How does a small helical protein cover a hydrophobic patch when the surrounding surface carries charges of both signs? Nonpolar side chains gain from leaving water, while charged ones give it up at a cost unless they find a partner. This is the problem posed by the pyocin activator protein PrtN from Alteromonadales, whose largely helical site sets leucine, valine and methionine among aspartate, glutamate and arginine.

The target sequence is: MHGDIDEDIERLAHALERDLYEVYKTPMLSGEKLQMALGFSSLDAYRQALTRKKLPVPVFRLEDRHGYYALVKDVATWLATQAVNARRDNIKRK

The starting design is a minibinder of 88 residues: SERARRAARRLLSQLDFLLEKIRRAEGDERARGRIVRLAIFYVYAEANLFSEEDKERLFEIAEKGSESPEEFVRQSRRLREVLERIAS

Here is the predicted structure of the unmutated complex.
């Protein structure tokens, strides 16, 4: 059973996943693509967050590939969550 | 505040990147619409880090920009001006 906030997040995350795929053309992101998708203003900021394990989404390694990856689905869920919560907080203040 | 300035810088970087993607998607209105929606939700995601006045202004700009890709491009100039002021 989901509340109204969970339903809004789930619906938006599904839509934003398609939007992210439109931009990045891949179901998994790493490197500069992941940096941009998470909104880091520089690669250095992203690398520091990665090293400190402070990224807002799960990351993983792939066998025989360099670097860390995140699923576009997880980035979309994170973005939807942030956006819905920000809008909900604004409504409560009124 | 320093958190607001950093958020504005993140959004400016995102805006530059996504505007280029919109330009490259000329003639593909479905793709352009998806990229515009993505850009607008990045603005929403950072909104709580800004002052109430700036948040209200950014929401107004984002709402107008959501009407079409052409309108988003026009509104992006206002969006940039607000973000640059916050980031200064």
């Amino acid at each position: 059973m989901h509340g109204d906030i969970d339903e809004d997040i789930e619906r938006l995350a599904h839509a934003l996943e398609r939007d992210l795929y439109e931009v990045y053309k891949t179901p998994m992101l790493s490197g500069e693509k992941l940096q941009m998708a998470l909104g880091f203003s520089s690669l250095d900021a992203y690398r520091q967050a990665l090293t400190r394990k402070k990224l807002p989404v799960p990351v993983f390694r792939l066998e025989d590939r360099h670097g860390y990856y995140a699923l576009v689905k997880d980035v979309a869920t994170w973005l939807a969550t942030q956006a819905v919560n920000a809008r909900r907080d604004n409504i409560k203040r009124k | 505040s320093e958190r607001a300035r950093r958020a504005a810088r993140r959004l400016l970087s995102q805006l530059d990147f996504l505007l280029e993607k919109i330009r490259r998607a000329e003639g593909d209105e479905r793709a352009r619409g998806r990229i515009v929606r993505l850009a607008i939700f990045y603005v929403y995601a950072e909104a709580n880090l800004f002052s109430e006045e700036d948040k209200e202004r950014l929401f107004e700009i984002a709402e107008k920009g959501s009407e079409s890709p052409e309108e988003f491009v026009r509104q992006s100039r206002r969006l940039r001006e607000v973000l640059e002021r916050i980031a200064s």

All structures and outcomes here are computed, so each verdict reflects a predicted interface and no measured affinity. Every step mutates the current lead, the best binder design up to that point.

## Step 1: Changes across the helices

What happens when the starting design receives Asp16→Ala, Leu49→Asn, Lys55→Arg and Phe59→Trp?

Prediction: The combination is expected to enhance affinity, and it becomes the current lead.

Binder positions 16 and 49 have no lasting contact with the target before or after. In helix 3, Lys55 sits near the target's similarly charged Arg93, whereas Arg55 rests against target Asn90 and hydrogen-bonds to it. Trp59 covers Asn90 as Phe59 does. Trading repulsion for a hydrogen bond may help, but no single mutation can take the credit.

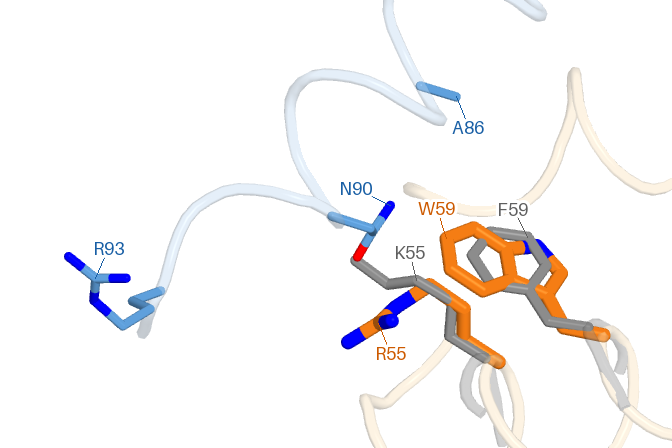
Lys55→Arg and Phe59→Trp, with old side chains in gray, new ones in orange, and target Ala86, Asn90 and Arg93 in blue. Each close-up shows one of several predicted models, with close polar atoms joined by dashes; a bond that most other predictions lack is treated as absent in the text.

## Step 2: The faces of helices 1 and 2

How does the binder respond to Arg10→Pro, Phe17→Tyr, Leu38→Phe and Ala45→Gln?

Prediction: These mutations are expected to reduce affinity greatly, and the lead stands.

Each original residue touches the target: Arg10 at Gly39, Phe17 at Val23, Tyr24 and Met36, Leu38 at Asp19 and Leu20, and Ala45 at Gln82. The variant cannot be placed reliably. Proline may disrupt helix 1 and the larger side chains may crowd the interface, but their effects are inseparable here.

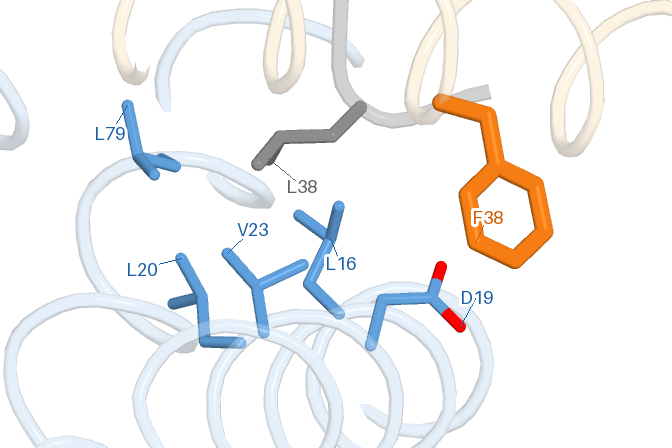
Leu38→Phe beside target Leu16, Asp19, Leu20, Val23 and Leu79.

## Step 3: Leucine at position 41

What follows from Phe41→Leu, which exchanges a ring in helix 2 for a branched hydrocarbon?

Prediction: A large reduction in affinity is expected, so the mutation is not kept.

Phe41 lies against target Leu12, Leu16 and Ala83. Leucine retains the leucine contacts but loses Ala83, and binder Gln14 loses its hydrogen bond to the backbone of target Met36. Being hydrophobic is apparently not enough at this position.

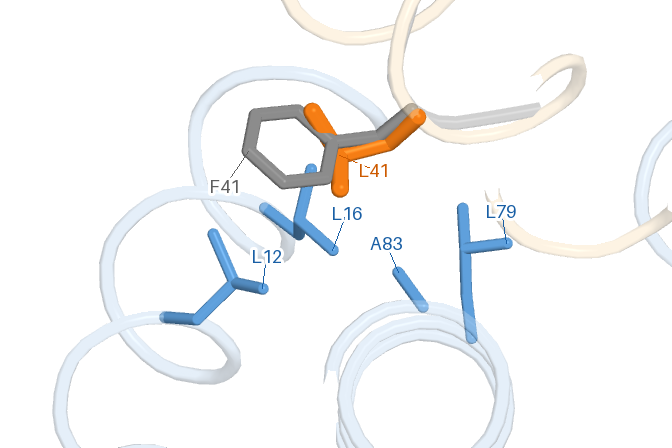
Phe41→Leu with target Leu12, Leu16, Leu79 and Ala83.

## Step 4: Rings and charges

Where do Lys21→Glu, Phe41→His, Tyr42→Phe and Arg55→Lys take the design?

Prediction: Together they are expected to reduce affinity sharply, and none is carried forward.

Glu21 only grazes target Val23, where lysine makes fuller contact. His41 hydrogen-bonds to target Arg87 but gives up Ala83. Lacking a hydroxyl, Phe42 loses the hydrogen bond to the backbone of target Ala37, while Lys55 again sits near the positive target Arg93. Any of these changes could contribute.

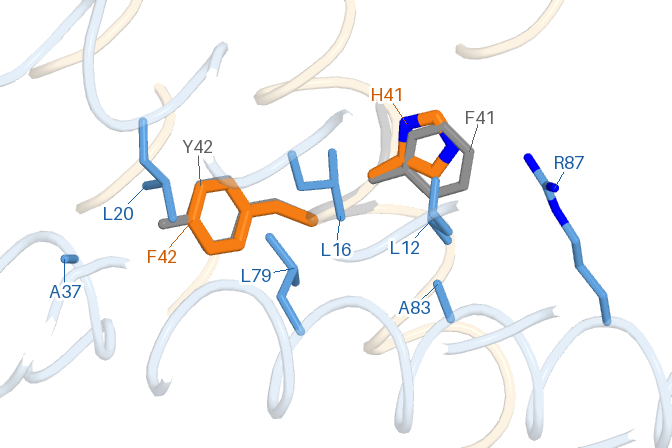
Phe41→His and Tyr42→Phe among target Leu12, Leu16, Ala37, Leu79, Ala83 and Arg87.

## Step 5: Histidine at position 31

What does Ala31→His do near the start of helix 2?

Prediction: It is expected to reduce affinity substantially, and alanine stays.

Ala31 rests against target Glu22. Histidine keeps that contact and adds a hydrogen bond, and binder Asp28 no longer sits near the like charge of Glu22. However, binder Ile35 loses its packing against the same glutamate. The ring may hold the helices apart, costing more than the hydrogen bond repays.

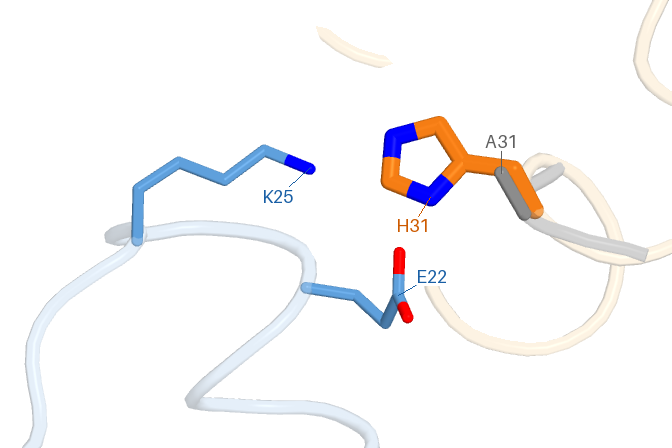
Ala31→His alongside target Glu22 and Lys25.

## Step 6: Valine at position 41

How does the smaller side chain of Phe41→Val fare?

Prediction: Valine is expected to enhance affinity, and it joins the current lead.

The position keeps its contact with target Leu16 and exchanges Leu12 and Ala83 for Leu79. Size alone cannot explain this, since leucine, intermediate in size, does far worse than phenylalanine. Valine branches close to the backbone, which may put its bulk where the target can use it.

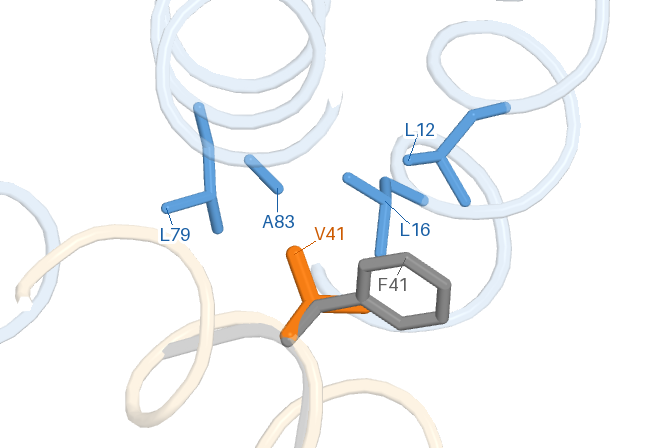
Phe41→Val near target Leu12, Leu16, Leu79 and Ala83.

## Step 7: Lysine at position 38

What comes of adding a positive charge to helix 2 through Leu38→Lys?

Prediction: Affinity is expected to be greatly reduced, leaving the lead unchanged.

In the current lead, Leu38 nestles against target Asp19, Leu20 and Val23. Lysine might seem a natural partner for the aspartate, but no dependable bound arrangement emerges. A likely reason is the cost of placing a charge against the neighboring nonpolar residues.

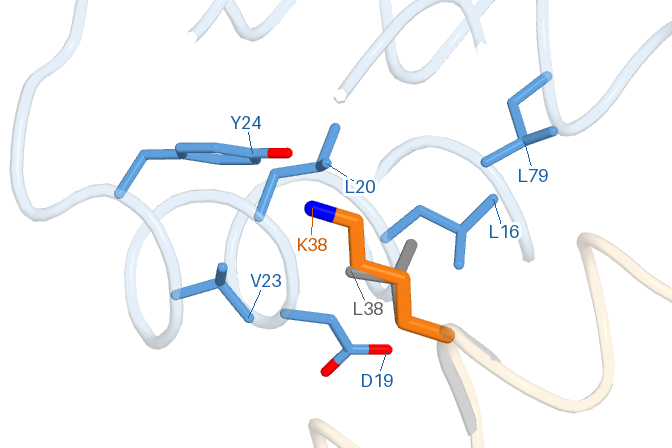
Leu38→Lys, laid onto the earlier design's pose, with target Leu16, Asp19, Leu20, Val23, Tyr24 and Leu79.

## Step 8: Glutamate at position 44

And what of a negative charge farther along that helix, with Tyr44→Glu?

Prediction: Enhanced affinity is expected, and this variant becomes the current lead.

Tyr44 leans on target Ala83 and Arg87. Glutamate gives up Ala83 but still lies along Arg87 and now forms a salt bridge with it, a plausible source of the gain. Elsewhere, binder Trp59 picks up target Ala86, while binder Arg55 loses its hydrogen bond to target Asn90.

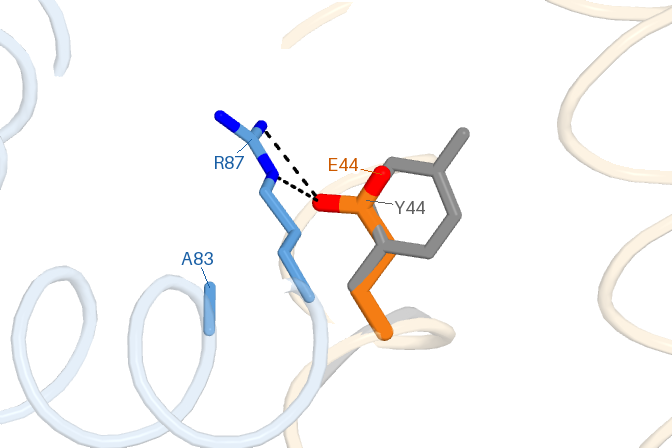
Tyr44→Glu with target Ala83 and Arg87.

## Step 9: Acids and hydrocarbons

What is the joint effect of Arg10→Glu, Ser13→Glu, Arg34→Ile and Ala45→Leu?

Prediction: The set is expected to reduce affinity severely and is dropped.

In helix 1 of the lead, Arg10 touches target Gly39, and Ser13 brushes target Met36 and Ser41. In helix 2, Arg34 forms a salt bridge with target Glu22, and Ala45 meets target Gln82. Isoleucine cannot supply that bridge, but the variant's position is too uncertain to single out a cause.

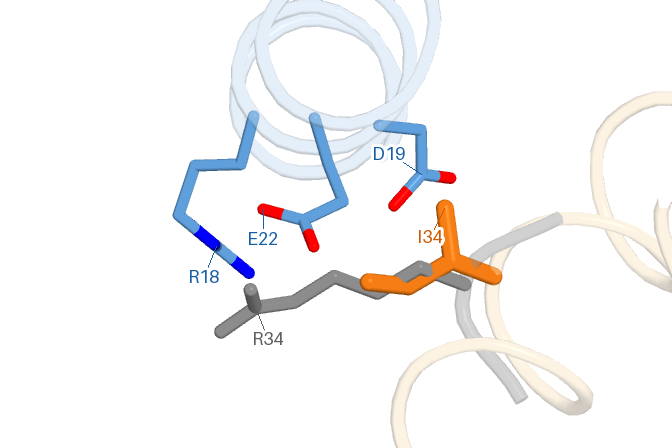
Arg34→Ile beside target Arg18, Asp19 and Glu22.

## Step 10: Glutamate at position 6

Does reversing a charge early in helix 1, with Arg6→Glu, make a difference?

Prediction: Affinity is expected to stay about the same, and the lead keeps arginine.

Neither side chain makes sustained contact with the target, so the charge probably has little to act on across the interface.

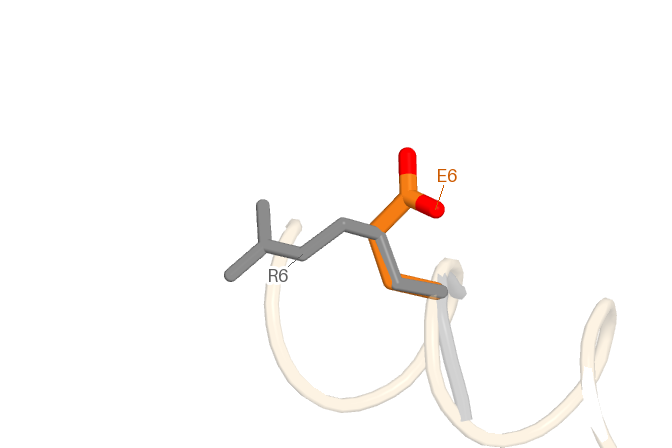
Arg6→Glu, with no target residue close enough to be drawn.

## Step 11: Asparagine at position 14

What happens when Gln14→Asn shortens an amide side chain in helix 1?

Prediction: Little change in affinity is expected, and glutamine remains.

Gln14 hydrogen-bonds to the backbone of target Met36 and rests on Gly39, whereas asparagine merely skims Met36. The lost contacts apparently contribute little, perhaps because water offers comparable hydrogen bonds.

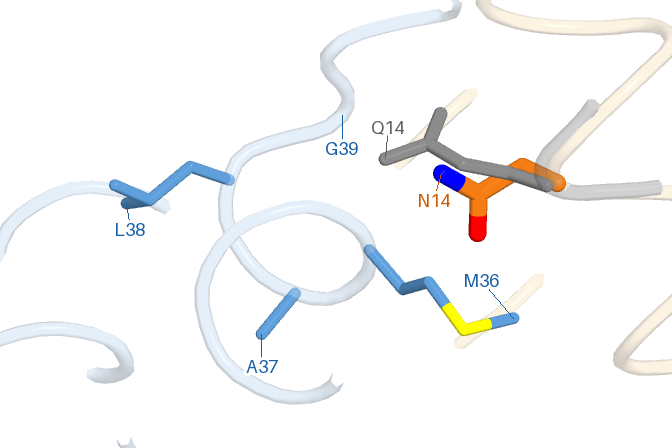
Gln14→Asn near target Met36, Ala37, Leu38 and Gly39.

## Step 12: One more carbon at position 41

With Glu44 now in the binder, how does Val41→Leu turn out?

Prediction: This mutation is expected to reduce affinity greatly, so valine is retained.

Val41 touches target Leu16 and Leu79, while leucine touches Leu12 and Leu16. Along helix 2, Arg34 switches its salt bridge from target Glu22 to Asp19, and Ile35 and Arg37 lose contact with target Glu22 and Ala15, respectively. Leucine's shape may alter how the whole helix sits.

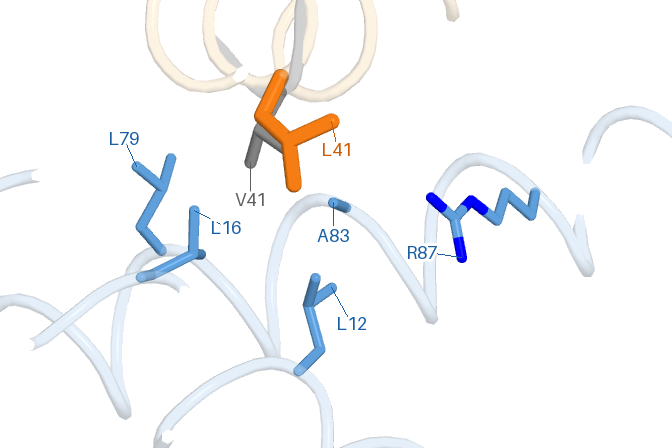
Val41→Leu among target Leu12, Leu16, Leu79, Ala83 and Arg87.

## Step 13: Aspartate at position 17

What does the target make of Phe17→Asp in helix 1?

Prediction: A steep reduction in affinity is expected, and the lead holds.

The phenyl ring spans target Val23, Tyr24 and Met36, but aspartate reaches only Met36. Binder Leu18 also loses target Val23, binder Ile35 loses Glu22, and binder Arg34 moves its salt bridge to Asp19. A short, charged group seems unable to cover this nonpolar surface.

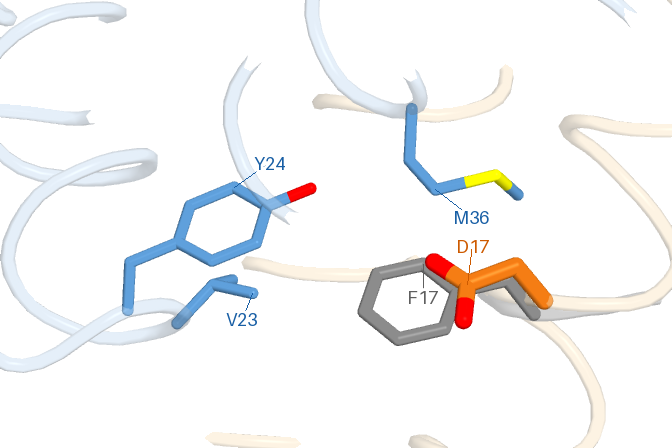
Phe17→Asp with target Val23, Tyr24 and Met36.

## Step 14: Leucine at position 63

How does removing a charge from helix 3, through Glu63→Leu, affect the design?

Prediction: It is expected to reduce affinity, and glutamate stays.

Neither residue engages the target consistently, although binder Trp59 loses its contacts with target Ala86 and Arg87. The effect may be indirect, since the contacts at position 63 do not explain it.

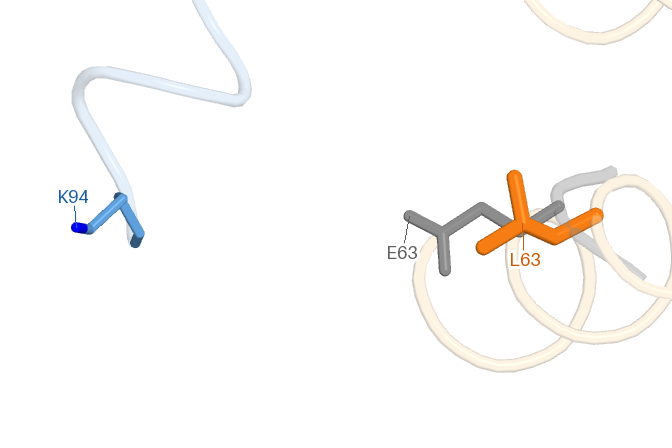
Glu63→Leu with target Lys94.

## Step 15: Alanine at position 38

What if Leu38→Ala trims this helix 2 side chain to a methyl group?

Prediction: The trimming is expected to reduce affinity by a wide margin and is not adopted.

Leucine fits against target Asp19 and Leu20, while alanine scarcely reaches them or Leu16. New contacts appear elsewhere, including a hydrogen bond from binder Lys21 to the backbone of target Val23, but binder Arg34 loses its salt bridge with Glu22. Together with step 7, this suggests that the position needs both volume and nonpolar character.

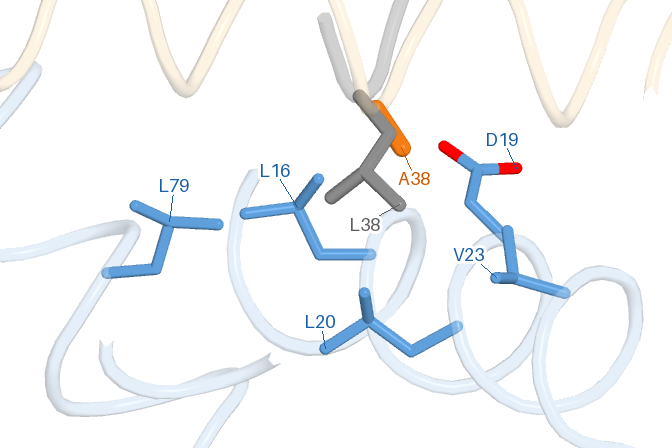
Leu38→Ala beside target Leu16, Asp19, Leu20, Val23 and Leu79.

## Step 16: Four arginines

What results from Arg9→Asn, Arg34→Lys, Arg37→Thr and Arg55→Trp?

Prediction: Greatly reduced affinity is expected, so all four arginines remain.

In the lead, Arg34 and Arg37 form salt bridges with target Glu22 and Asp19, respectively. Arg9 grazes target Ser41, and Arg55 lies against target Arg93. The variant yields no trustworthy complex. Poorer pairing with the target's acids is a reasonable guess, though no mutation is tested alone.

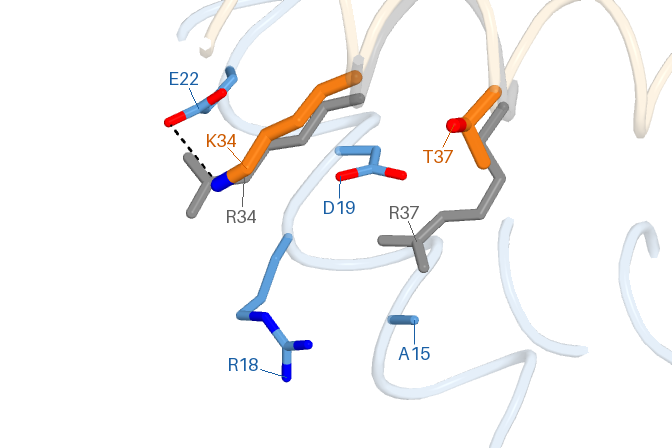
Arg34→Lys and Arg37→Thr with target Ala15, Arg18, Asp19 and Glu22.

## Step 17: Arginine at position 17

How does a long, positive side chain behave in helix 1, as in Phe17→Arg?

Prediction: Arginine is expected to reduce affinity, and the lead keeps phenylalanine.

Like aspartate, arginine retains target Met36 but loses Val23 and Tyr24. The setback is milder, perhaps because its longer chain offers some nonpolar surface, or because binder Lys21 gains a hydrogen bond to the backbone of target Val23 while binder Leu38 gains contact with that valine.

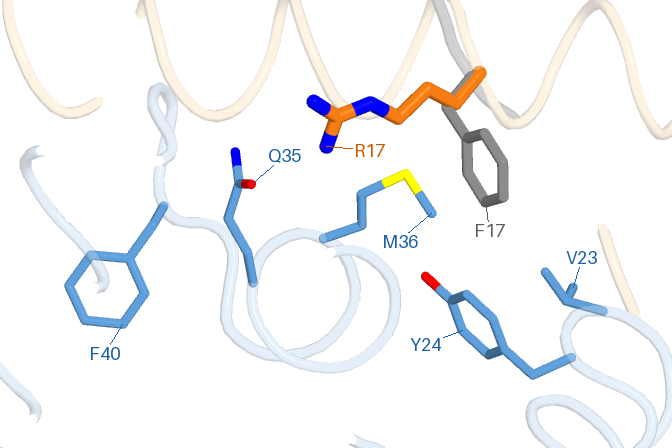
Phe17→Arg near target Val23, Tyr24, Gln35, Met36 and Phe40.

## What this target wants

The best design is the lead from step 8, carrying Asp16→Ala, Phe41→Val, Tyr44→Glu, Leu49→Asn, Lys55→Arg and Phe59→Trp. Its interface is modelled with confidence, and these mutations together are expected to enhance affinity greatly over the start.

Its sequence is: SERARRAARRLLSQLAFLLEKIRRAEGDERARGRIVRLAIVYVEAEANNFSEEDRERLWEIAEKGSESPEEFVRQSRRLREVLERIAS

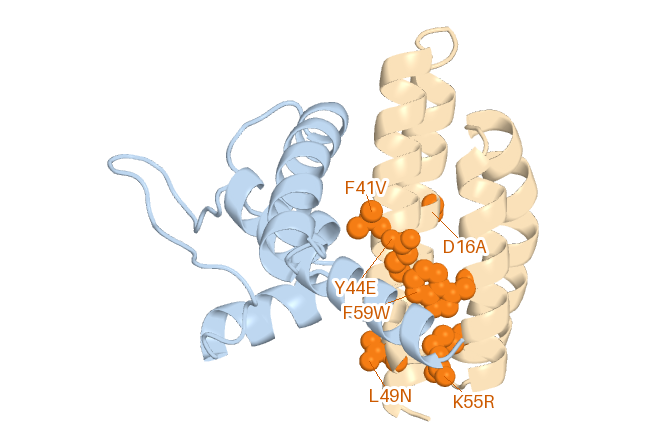
The whole final complex, with the target in pale blue, the binder in pale orange, and side chains that differ from the start as orange spheres.

The predictions favor a closely fitted hydrophobic center: an aromatic ring at binder position 17 over target Val23, Tyr24 and Met36, leucine at 38 against target Asp19 and Leu20, and compact valine at 41 against target Leu16 and Leu79. At binder position 31, small alanine is preferred to histidine. Binder Tyr42 adds a hydrogen bond to the backbone of target Ala37, though its value is never isolated.

Around that center, they favor complementary charges. The clearest case is binder Glu44 opposite target Arg87. Binder Arg34 and Arg37 pair with target Glu22 and Asp19, and binder Trp59 covers target Ala86, Arg87 and Asn90, but these positions are only ever mutated in combination with others.

The predictions argue against charge at binder position 17, lysine or alanine at 38, and leucine at 41 or 63, while the changes tried at 6 and 14 are tolerated. On this target, an added hydrogen bond appears to be poor compensation for disturbed packing.